Minibinder substitutions against an archaeal heme NO-binding domain-containing protein

The target was a heme NO-binding domain-containing protein from an archaeon.

Target sequence: MKTKGIAFLQYKAQLTHVFGEERWNDFFEMLKTSNPYFTQAILATTQVPVDEFISFIDAMVKEYYNGDEKIIWRFGRQVAKYSLSEKGPFYAFIRSKREPEAFISKILHRIWSMYYDEGRAKNELEGNIMHAYILDLPKYYRYIEYSVMGFIQQAIELIGVLVKETVKVKSSAREIHYKFVLEL

Starting binder sequence: GEMSEEDQEIFQLLFTLFFYLTNSPDPEAPELMKELRELLAKFMAADDDDDDIDDDEVDDVIDRAKRVVQ

Predicted starting complex, target first:
Amino acid sequence: MKTKGIAFLQYKAQLTHVFGEERWNDFFEMLKTSNPYFTQAILATTQVPVDEFISFIDAMVKEYYNGDEKIIWRFGRQVAKYSLSEKGPFYAFIRSKREPEAFISKILHRIWSMYYDEGRAKNELEGNIMHAYILDLPKYYRYIEYSVMGFIQQAIELIGVLVKETVKVKSSAREIHYKFVLEL
Amino acid sequence: GEMSEEDQEIFQLLFTLFFYLTNSPDPEAPELMKELRELLAKFMAADDDDDDIDDDEVDDVIDRAKRVVQ
């Protein structure tokens, strides 16, 4: 399973913005020492093995956030803020003022394949409950769960819908399932 | 509704070209990025609309973006 190098570069950009470039350089030298994969150039289009990306995220959470994995949800939210911003590739969906139901159930899940080459995303709207699924992963990755669900929560908010509550239903390689209680 | 395999490949190419152009100093890059955003939105909405995406428009934008990227 692979992800795109843009995911790594977005995390780098956020860390550099919040903590400064010098701290990033020190961290990245430590990362390269412990994991030679990162001695190569990583471009936005690089096919990064997910296990290598997870090793980077684990090191980042340890070094910058004292092991607090809840930060991964916030990074997922920041990726959504960029991707749907006027600078991002998906801005046209926000600007076009599409119906929330169509965005939630028919459009948002298509972003999954831009970042990951295996598994699939699925979203369903049932009244005021949005069901968000990640399906058929080769193994369970909690960092993918947190970042993708953070992305989804933020994307819903960016189309003008309030997320009142987030409920985790299931976490497994075959199925990750969340309910987002919406104010429609 | 999932995209066809061909449409998925085109969608990924448009996404890739978008990020390559983000760092381009070429004066055509801002307009190409705007065109790429519109095409990406059309591909993301394809299942909701029986109107096909204009293949000639897609090919033209891709060709122009590739020349700028080279």

All structures and effects on binding were computed, not measured, and reflect how a predictive model judged each interface.

Candidate 1 introduced Phe18His and Arg37Gln into the binder. Phe18 had rested on the target's Gly88 and Pro89, while Arg37 had touched Pro89 and hydrogen-bonded to the backbone of Glu86 and Gly88. The predicted verdict on binding was a large improvement, and this became the working design. His18 kept the packing and added a hydrogen bond to the target's Lys87 backbone, while Gln37 kept the backbone bonds and traded Pro89 for Tyr91. The binder's Phe19 also shifted from Pro89 to target Leu9 and Ala44. Polar partners probably suited the loop's exposed backbone, though neither substitution could be credited alone.

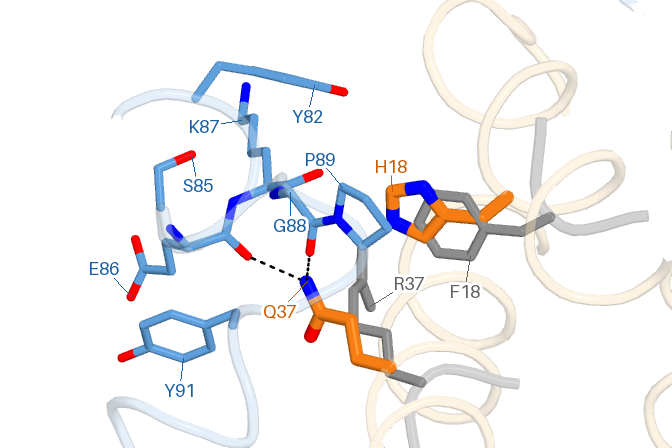
Phe18His and Arg37Gln near target Glu86, Lys87, Gly88 and Pro89, with old side chains gray, new ones orange and target residues blue. These views use one predicted model apiece and draw its polar contacts as dashes; the text goes by what most predictions agree on, which may be fewer bonds.

Candidate 2 combined His18Tyr and Phe19Val. His18 had engaged the target's loop from Lys87 to Pro89, and Phe19 had covered its Ile6, Leu9 and Ala44. The variant was predicted to associate far less readily than the working design. Tyr18 gained loop contacts, but Val19 no longer reached Leu9. Shrinking the side chain over that nonpolar patch may have outweighed the gains.

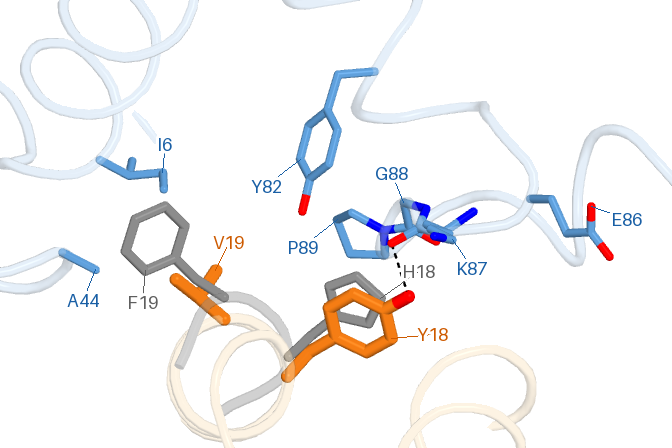
His18Tyr and Phe19Val near target Ile6, Ala44, Lys87, Gly88 and Pro89.

Candidate 3 carried Gln37Asn and Met44Lys. Gln37 had bonded to the target's loop backbone, and Met44 had nestled among its Phe90, Phe93, Ile107 and Ile111. In the presence of this pair, modelled binding appeared greatly diminished. The binder could not be placed reliably, so the new contacts were unknown. Asparagine may have been too short for the loop, and burying lysine's charge was probably costly.

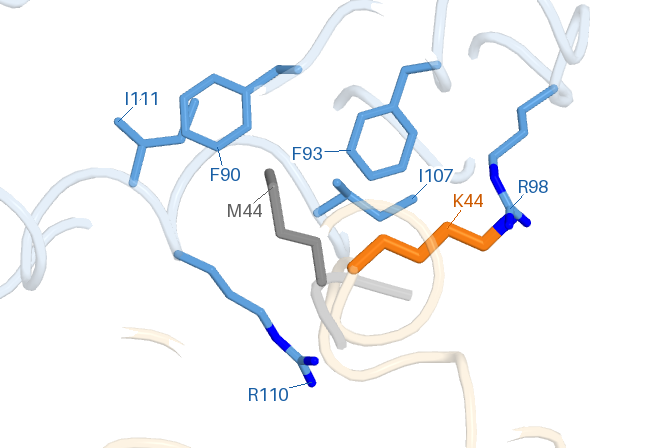
Met44Lys, overlaid on the earlier design's pose, among target Phe90, Phe93, Ile107 and Ile111.

Candidate 4 paired Leu40Met with Phe43Leu. Leu40 had touched target Pro89, and the backbone of Phe43 had hydrogen-bonded to target Arg110. With these substitutions, the binder was predicted to hold the target less firmly. Met40 still met Pro89, but Leu43 made no lasting contact. The binder's Met44 lost Phe90, Ile111 and its backbone bond to Arg110, suggesting that the cost lay in unsettling this neighbor.

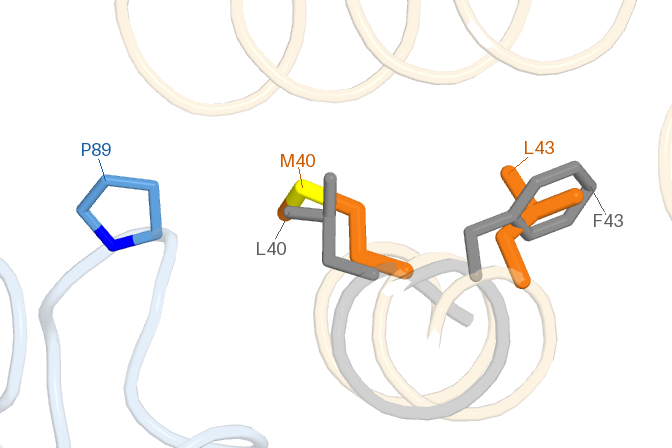
Leu40Met and Phe43Leu with target Pro89.

Candidate 5 joined Leu40Met to Ala41Pro, at positions that had rested on target Pro89 and Phe93, respectively. The computed verdict was worse binding. Both new residues gained target contacts, Met40 with Phe93 and Pro41 with Ala92, yet the binder's Met44 again left Phe90 and Ile111, and its Asp47 lost a salt bridge to Arg110. Proline, which lacks a backbone hydrogen-bond donor, may have distorted the second helix.

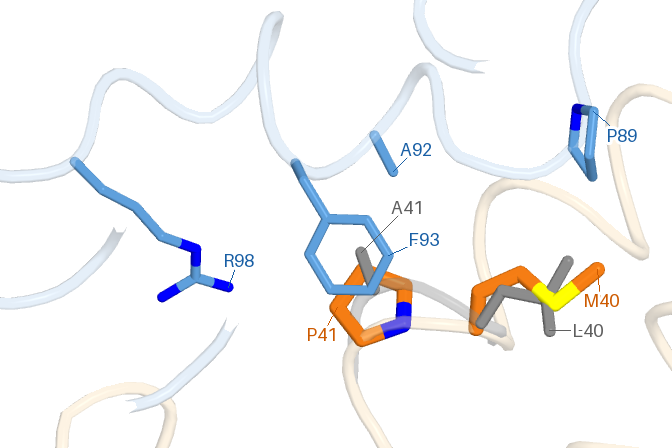
Leu40Met and Ala41Pro beside target Pro89, Ala92 and Phe93.

Candidate 6 made Gln12Glu and Thr22Ser in the first helix. Gln12 had bonded to the target's Ser113 backbone and touched Met114, while Thr22 had only grazed Tyr82. The variant was expected to associate about as readily as the working design, and was not kept. Glu12 exchanged the hydrogen bond for a salt bridge to target Lys4, plausibly an even trade, and Ser22 remained peripheral.

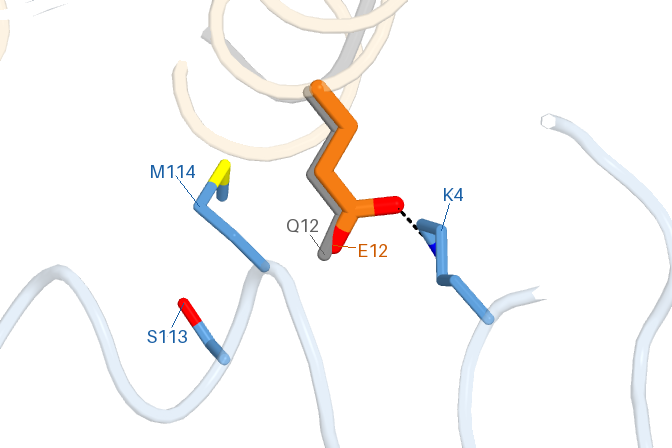
Gln12Glu beside target Lys4, Ser113 and Met114.

Candidate 7 combined Phe11Met and Met44Gln. Phe11 had leaned on target Met114, and Met44 had occupied the pocket around target Phe93. In their presence, predicted binding appeared essentially unaffected, and the working design stood. Met11 kept Met114. Gln44 lost the target's Phe90 and Ile111 but lay against Phe93, Ile107 and Arg110 and bonded to the Lys106 backbone. Neutral and similar to methionine in length, glutamine may have offset lost packing with that bond.

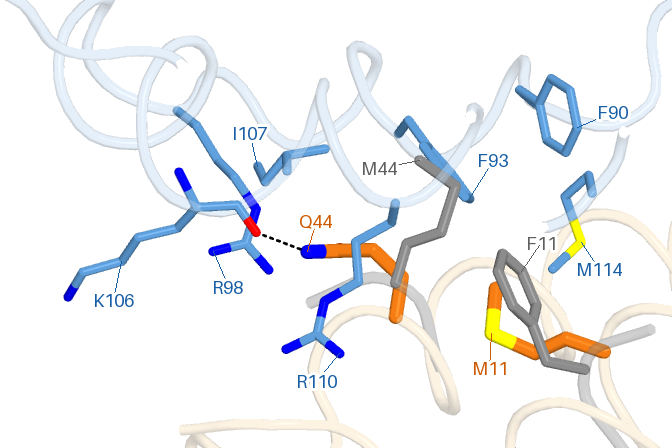
Phe11Met and Met44Gln near target Phe93, Lys106, Ile107 and Met114.

Candidate 8 was Met3Leu alone, at a loop residue that had touched target Arg110. With leucine, the modelled binder held the target about as firmly, and Met3 stayed. Leu3 made the same contact. The binder's Asp47 lost its salt bridge to Arg110, which suggested that this bridge contributed little.

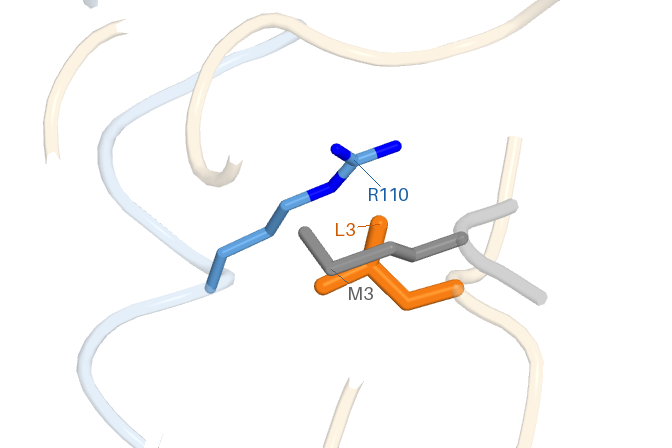
Met3Leu beside target Arg110.

Candidate 9 carried Gln12His and Gln37Ile. Both glutamines had bonded to the target's backbone, Gln12 at Ser113 and Gln37 at Glu86 and Gly88. The verdict on predicted binding was a decline. His12 hydrogen-bonded to target Lys4, whereas Ile37 merely rested against Lys87 and Gly88. Isoleucine's lack of a polar group was a likely cause, although the binder's Gly1 and Gln8 also lost hydrogen bonds.

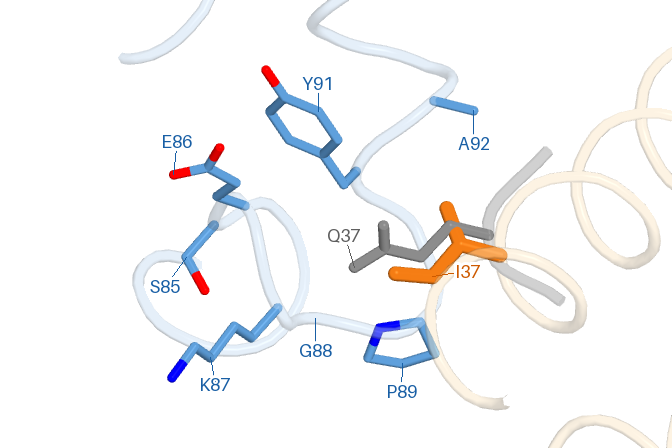
Gln37Ile near target Glu86, Lys87, Gly88 and Tyr91.

Candidate 10 introduced Glu38Phe and Met44Arg. Glu38 had formed a salt bridge with target Arg95, and Met44 had filled the nonpolar pocket. This variant was predicted to associate less readily than the working design. Phe38 only brushed target Ala92, and Arg44 kept Phe93 and Ile107 but not Phe90 or Ile111. Both the broken charge pair and the new charge in the pocket could have contributed.

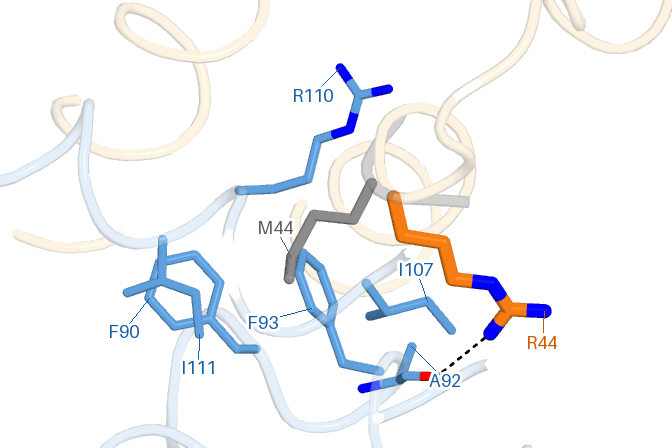
Met44Arg among target Phe90, Phe93, Ile107 and Ile111.

Candidate 11 was Phe11Leu alone, replacing a ring that had lain against target Met114. In the presence of leucine, computed binding appeared enhanced, and this became the working design. Leu11 kept that contact, while the binder's Met44 now reached Met114 and its Gln12 no longer did. The smaller side chain may have let the two helices settle better around that target methionine.

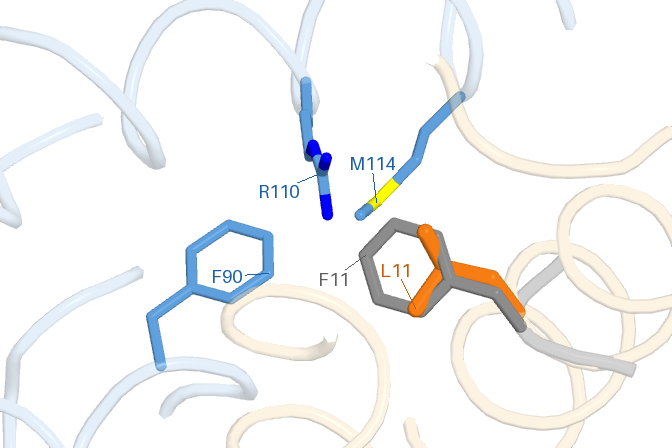
Phe11Leu near target Phe90, Arg110 and Met114.

Candidate 12 paired Met33Trp with Gln37Val. Met33 had skimmed target Lys87, and Gln37 had bonded to the backbone on either side of it. With this pair, the binder was expected to hold the target far less firmly. No dependable bound arrangement emerged. Valine could not have supplied glutamine's hydrogen bonds, and tryptophan may have crowded the loop.

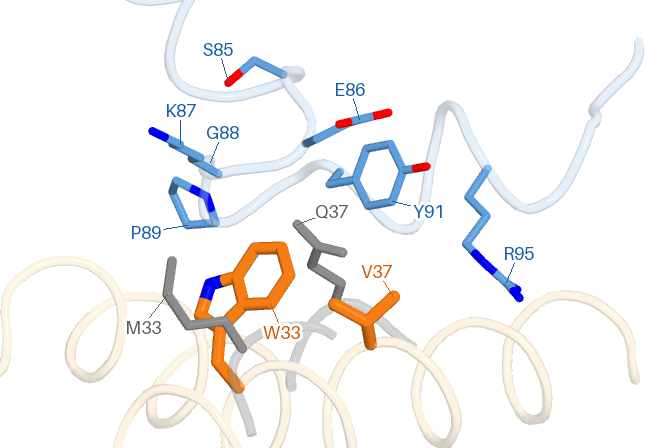
Met33Trp and Gln37Val with target Glu86, Lys87, Gly88 and Tyr91.

Candidate 13 combined Glu38Asn and Leu40Phe. Glu38 had paired with target Arg95, and Leu40 had sat on target Pro89. The modelled verdict was much worse binding. Asn38 reduced the salt bridge to a hydrogen bond, and Phe40 reached target Phe90 as the binder's Met44 lost it. The ring may have displaced the methionine, compounding the loss of charge attraction.

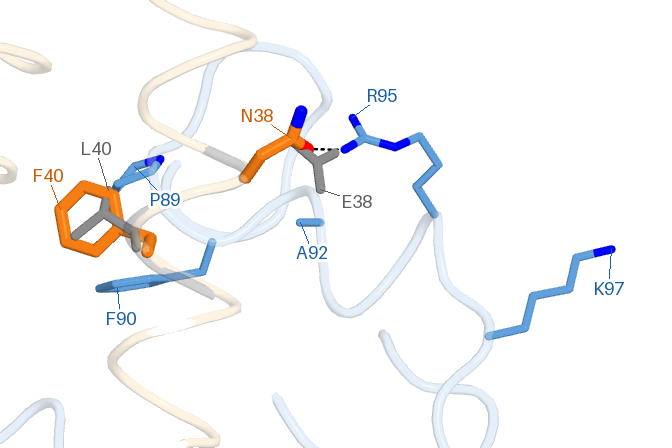
Glu38Asn and Leu40Phe near target Pro89, Phe90 and Arg95.

Candidate 14 made Met3Leu and Lys34Arg. Met3 had touched target Arg110, while Lys34 had no consistent target partner. The variant was computed to associate about as readily as the working design, and was set aside. Leu3 kept Arg110 and Arg34 remained unengaged, consistent with two conservative changes at the margins.

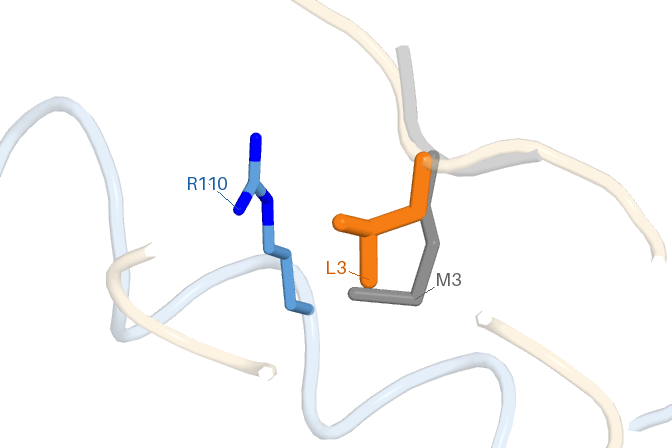
Met3Leu next to target Arg110.

Candidate 15 carried Phe15Ile and Leu40Phe. Phe15 had spanned the target's Ile6, Pro89, Phe90, Met114 and Tyr115, sharing Pro89 with Leu40. In their presence, predicted binding appeared sharply diminished. Ile15 missed Phe90 and Tyr115, Phe40 added Met114, and the binder's Met44 again lost Phe90. Isoleucine probably underfilled this site, but Phe40 had already accompanied a large drop, so the blame could not be divided.

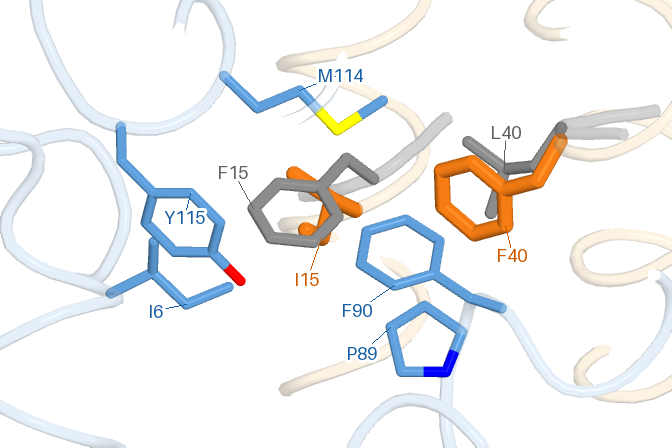
Phe15Ile and Leu40Phe among target Ile6, Pro89, Phe90, Met114 and Tyr115.

Candidate 16 joined Met3Leu to Phe19Tyr. Met3 had met target Arg110, and Phe19 had covered target Ile6, Leu9 and Ala44. With both changes, the binder was predicted to hold the target about as firmly, and neither was retained. Those contacts all persisted, although the binder's Thr22 lost a hydrogen bond to target Tyr82. Either aromatic ring seemed to serve at position 19.

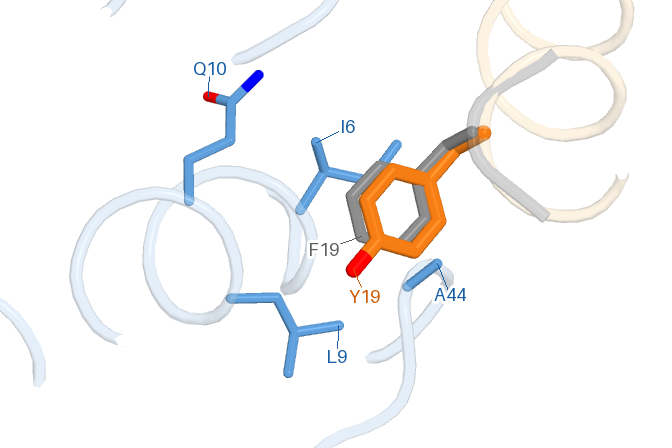
Phe19Tyr near target Ile6, Leu9, Gln10 and Ala44.

Candidate 17 introduced Leu40Ile and Ala45Glu. Leu40 had touched target Pro89, and Ala45 had scarcely reached target Ile107 and Arg110. The predicted verdict was improved binding, and both entered the working design. Ile40 added the target's Phe90 without dislodging the binder's Met44. Glu45 stretched along target Phe93 and Ile107 and formed a salt bridge with Arg98. Closer packing and the new charge pair were both plausible contributors.

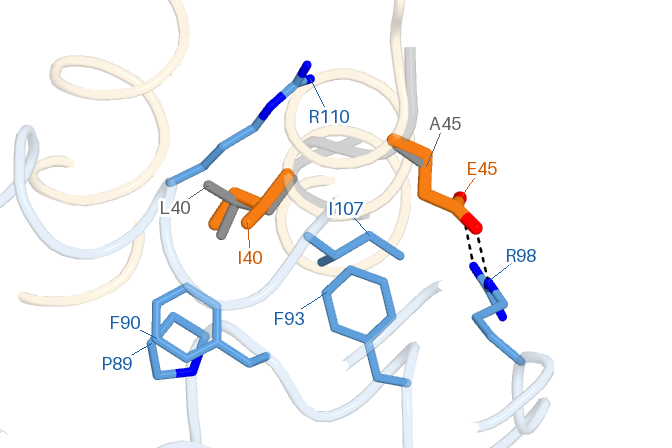
Leu40Ile and Ala45Glu among target Pro89, Phe90, Phe93, Arg98 and Ile107.

Candidate 18 combined Phe19Tyr and Ala46Ser. Phe19 had lain on target Ile6, Leu9 and Ala44, and the backbone of Ala46 had bonded to target Arg110. The variant was predicted to associate about as readily as the working design, which stayed unchanged. Both new residues preserved these contacts, presumably because tyrosine kept the ring and the backbone bond needed no particular side chain.

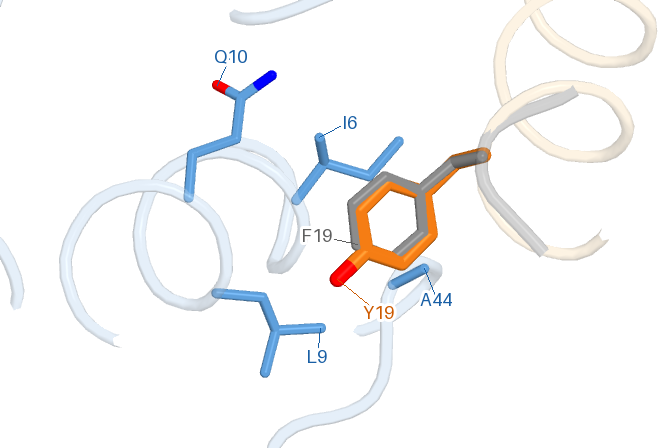
Phe19Tyr beside target Ile6, Leu9, Gln10 and Ala44.

The best design overall was candidate 17, carrying Phe11Leu, Phe18His, Arg37Gln, Leu40Ile and Ala45Glu. Its predicted binding was far better than that of the starting binder, and its interface was modelled with confidence.

Final binder sequence: GEMSEEDQEILQLLFTLHFYLTNSPDPEAPELMKELQELIAKFMEADDDDDDIDDDEVDDVIDRAKRVVQ

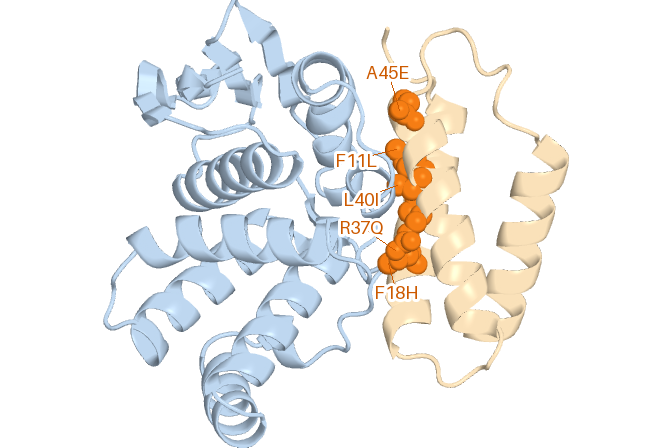
The final complex, with the target pale blue, the binder pale orange and side chains differing from the start as orange spheres.

The predictions favored a closely fitted nonpolar core. On the binder's first helix, that meant Phe15 spanning the target's Ile6, Phe90 and Tyr115, an aromatic ring at 19 reaching target Leu9, and leucine rather than phenylalanine at 11 against target Met114. On the second helix, it meant isoleucine at 40 and methionine at 44, the latter in the target's pocket of Phe90, Phe93, Ile107 and Ile111, where glutamine was also tolerated in one pairing. Around this core, they favored His18 and a hydrogen-bonding Gln37 against the target's Glu86 to Pro89 loop, and glutamates at 38 and 45 facing its Arg95 and Arg98. Conservative changes at binder positions 3, 22, 34 and 46 made little difference.

The predictions disfavored candidates with a positive charge at binder position 44, methionine or phenylalanine at 40, proline at 41, shorter or nonpolar side chains at 37, no negative charge at 38, or smaller aliphatic residues at 15 and 19. Each of these came with a second substitution, so its individual cost remained an inference.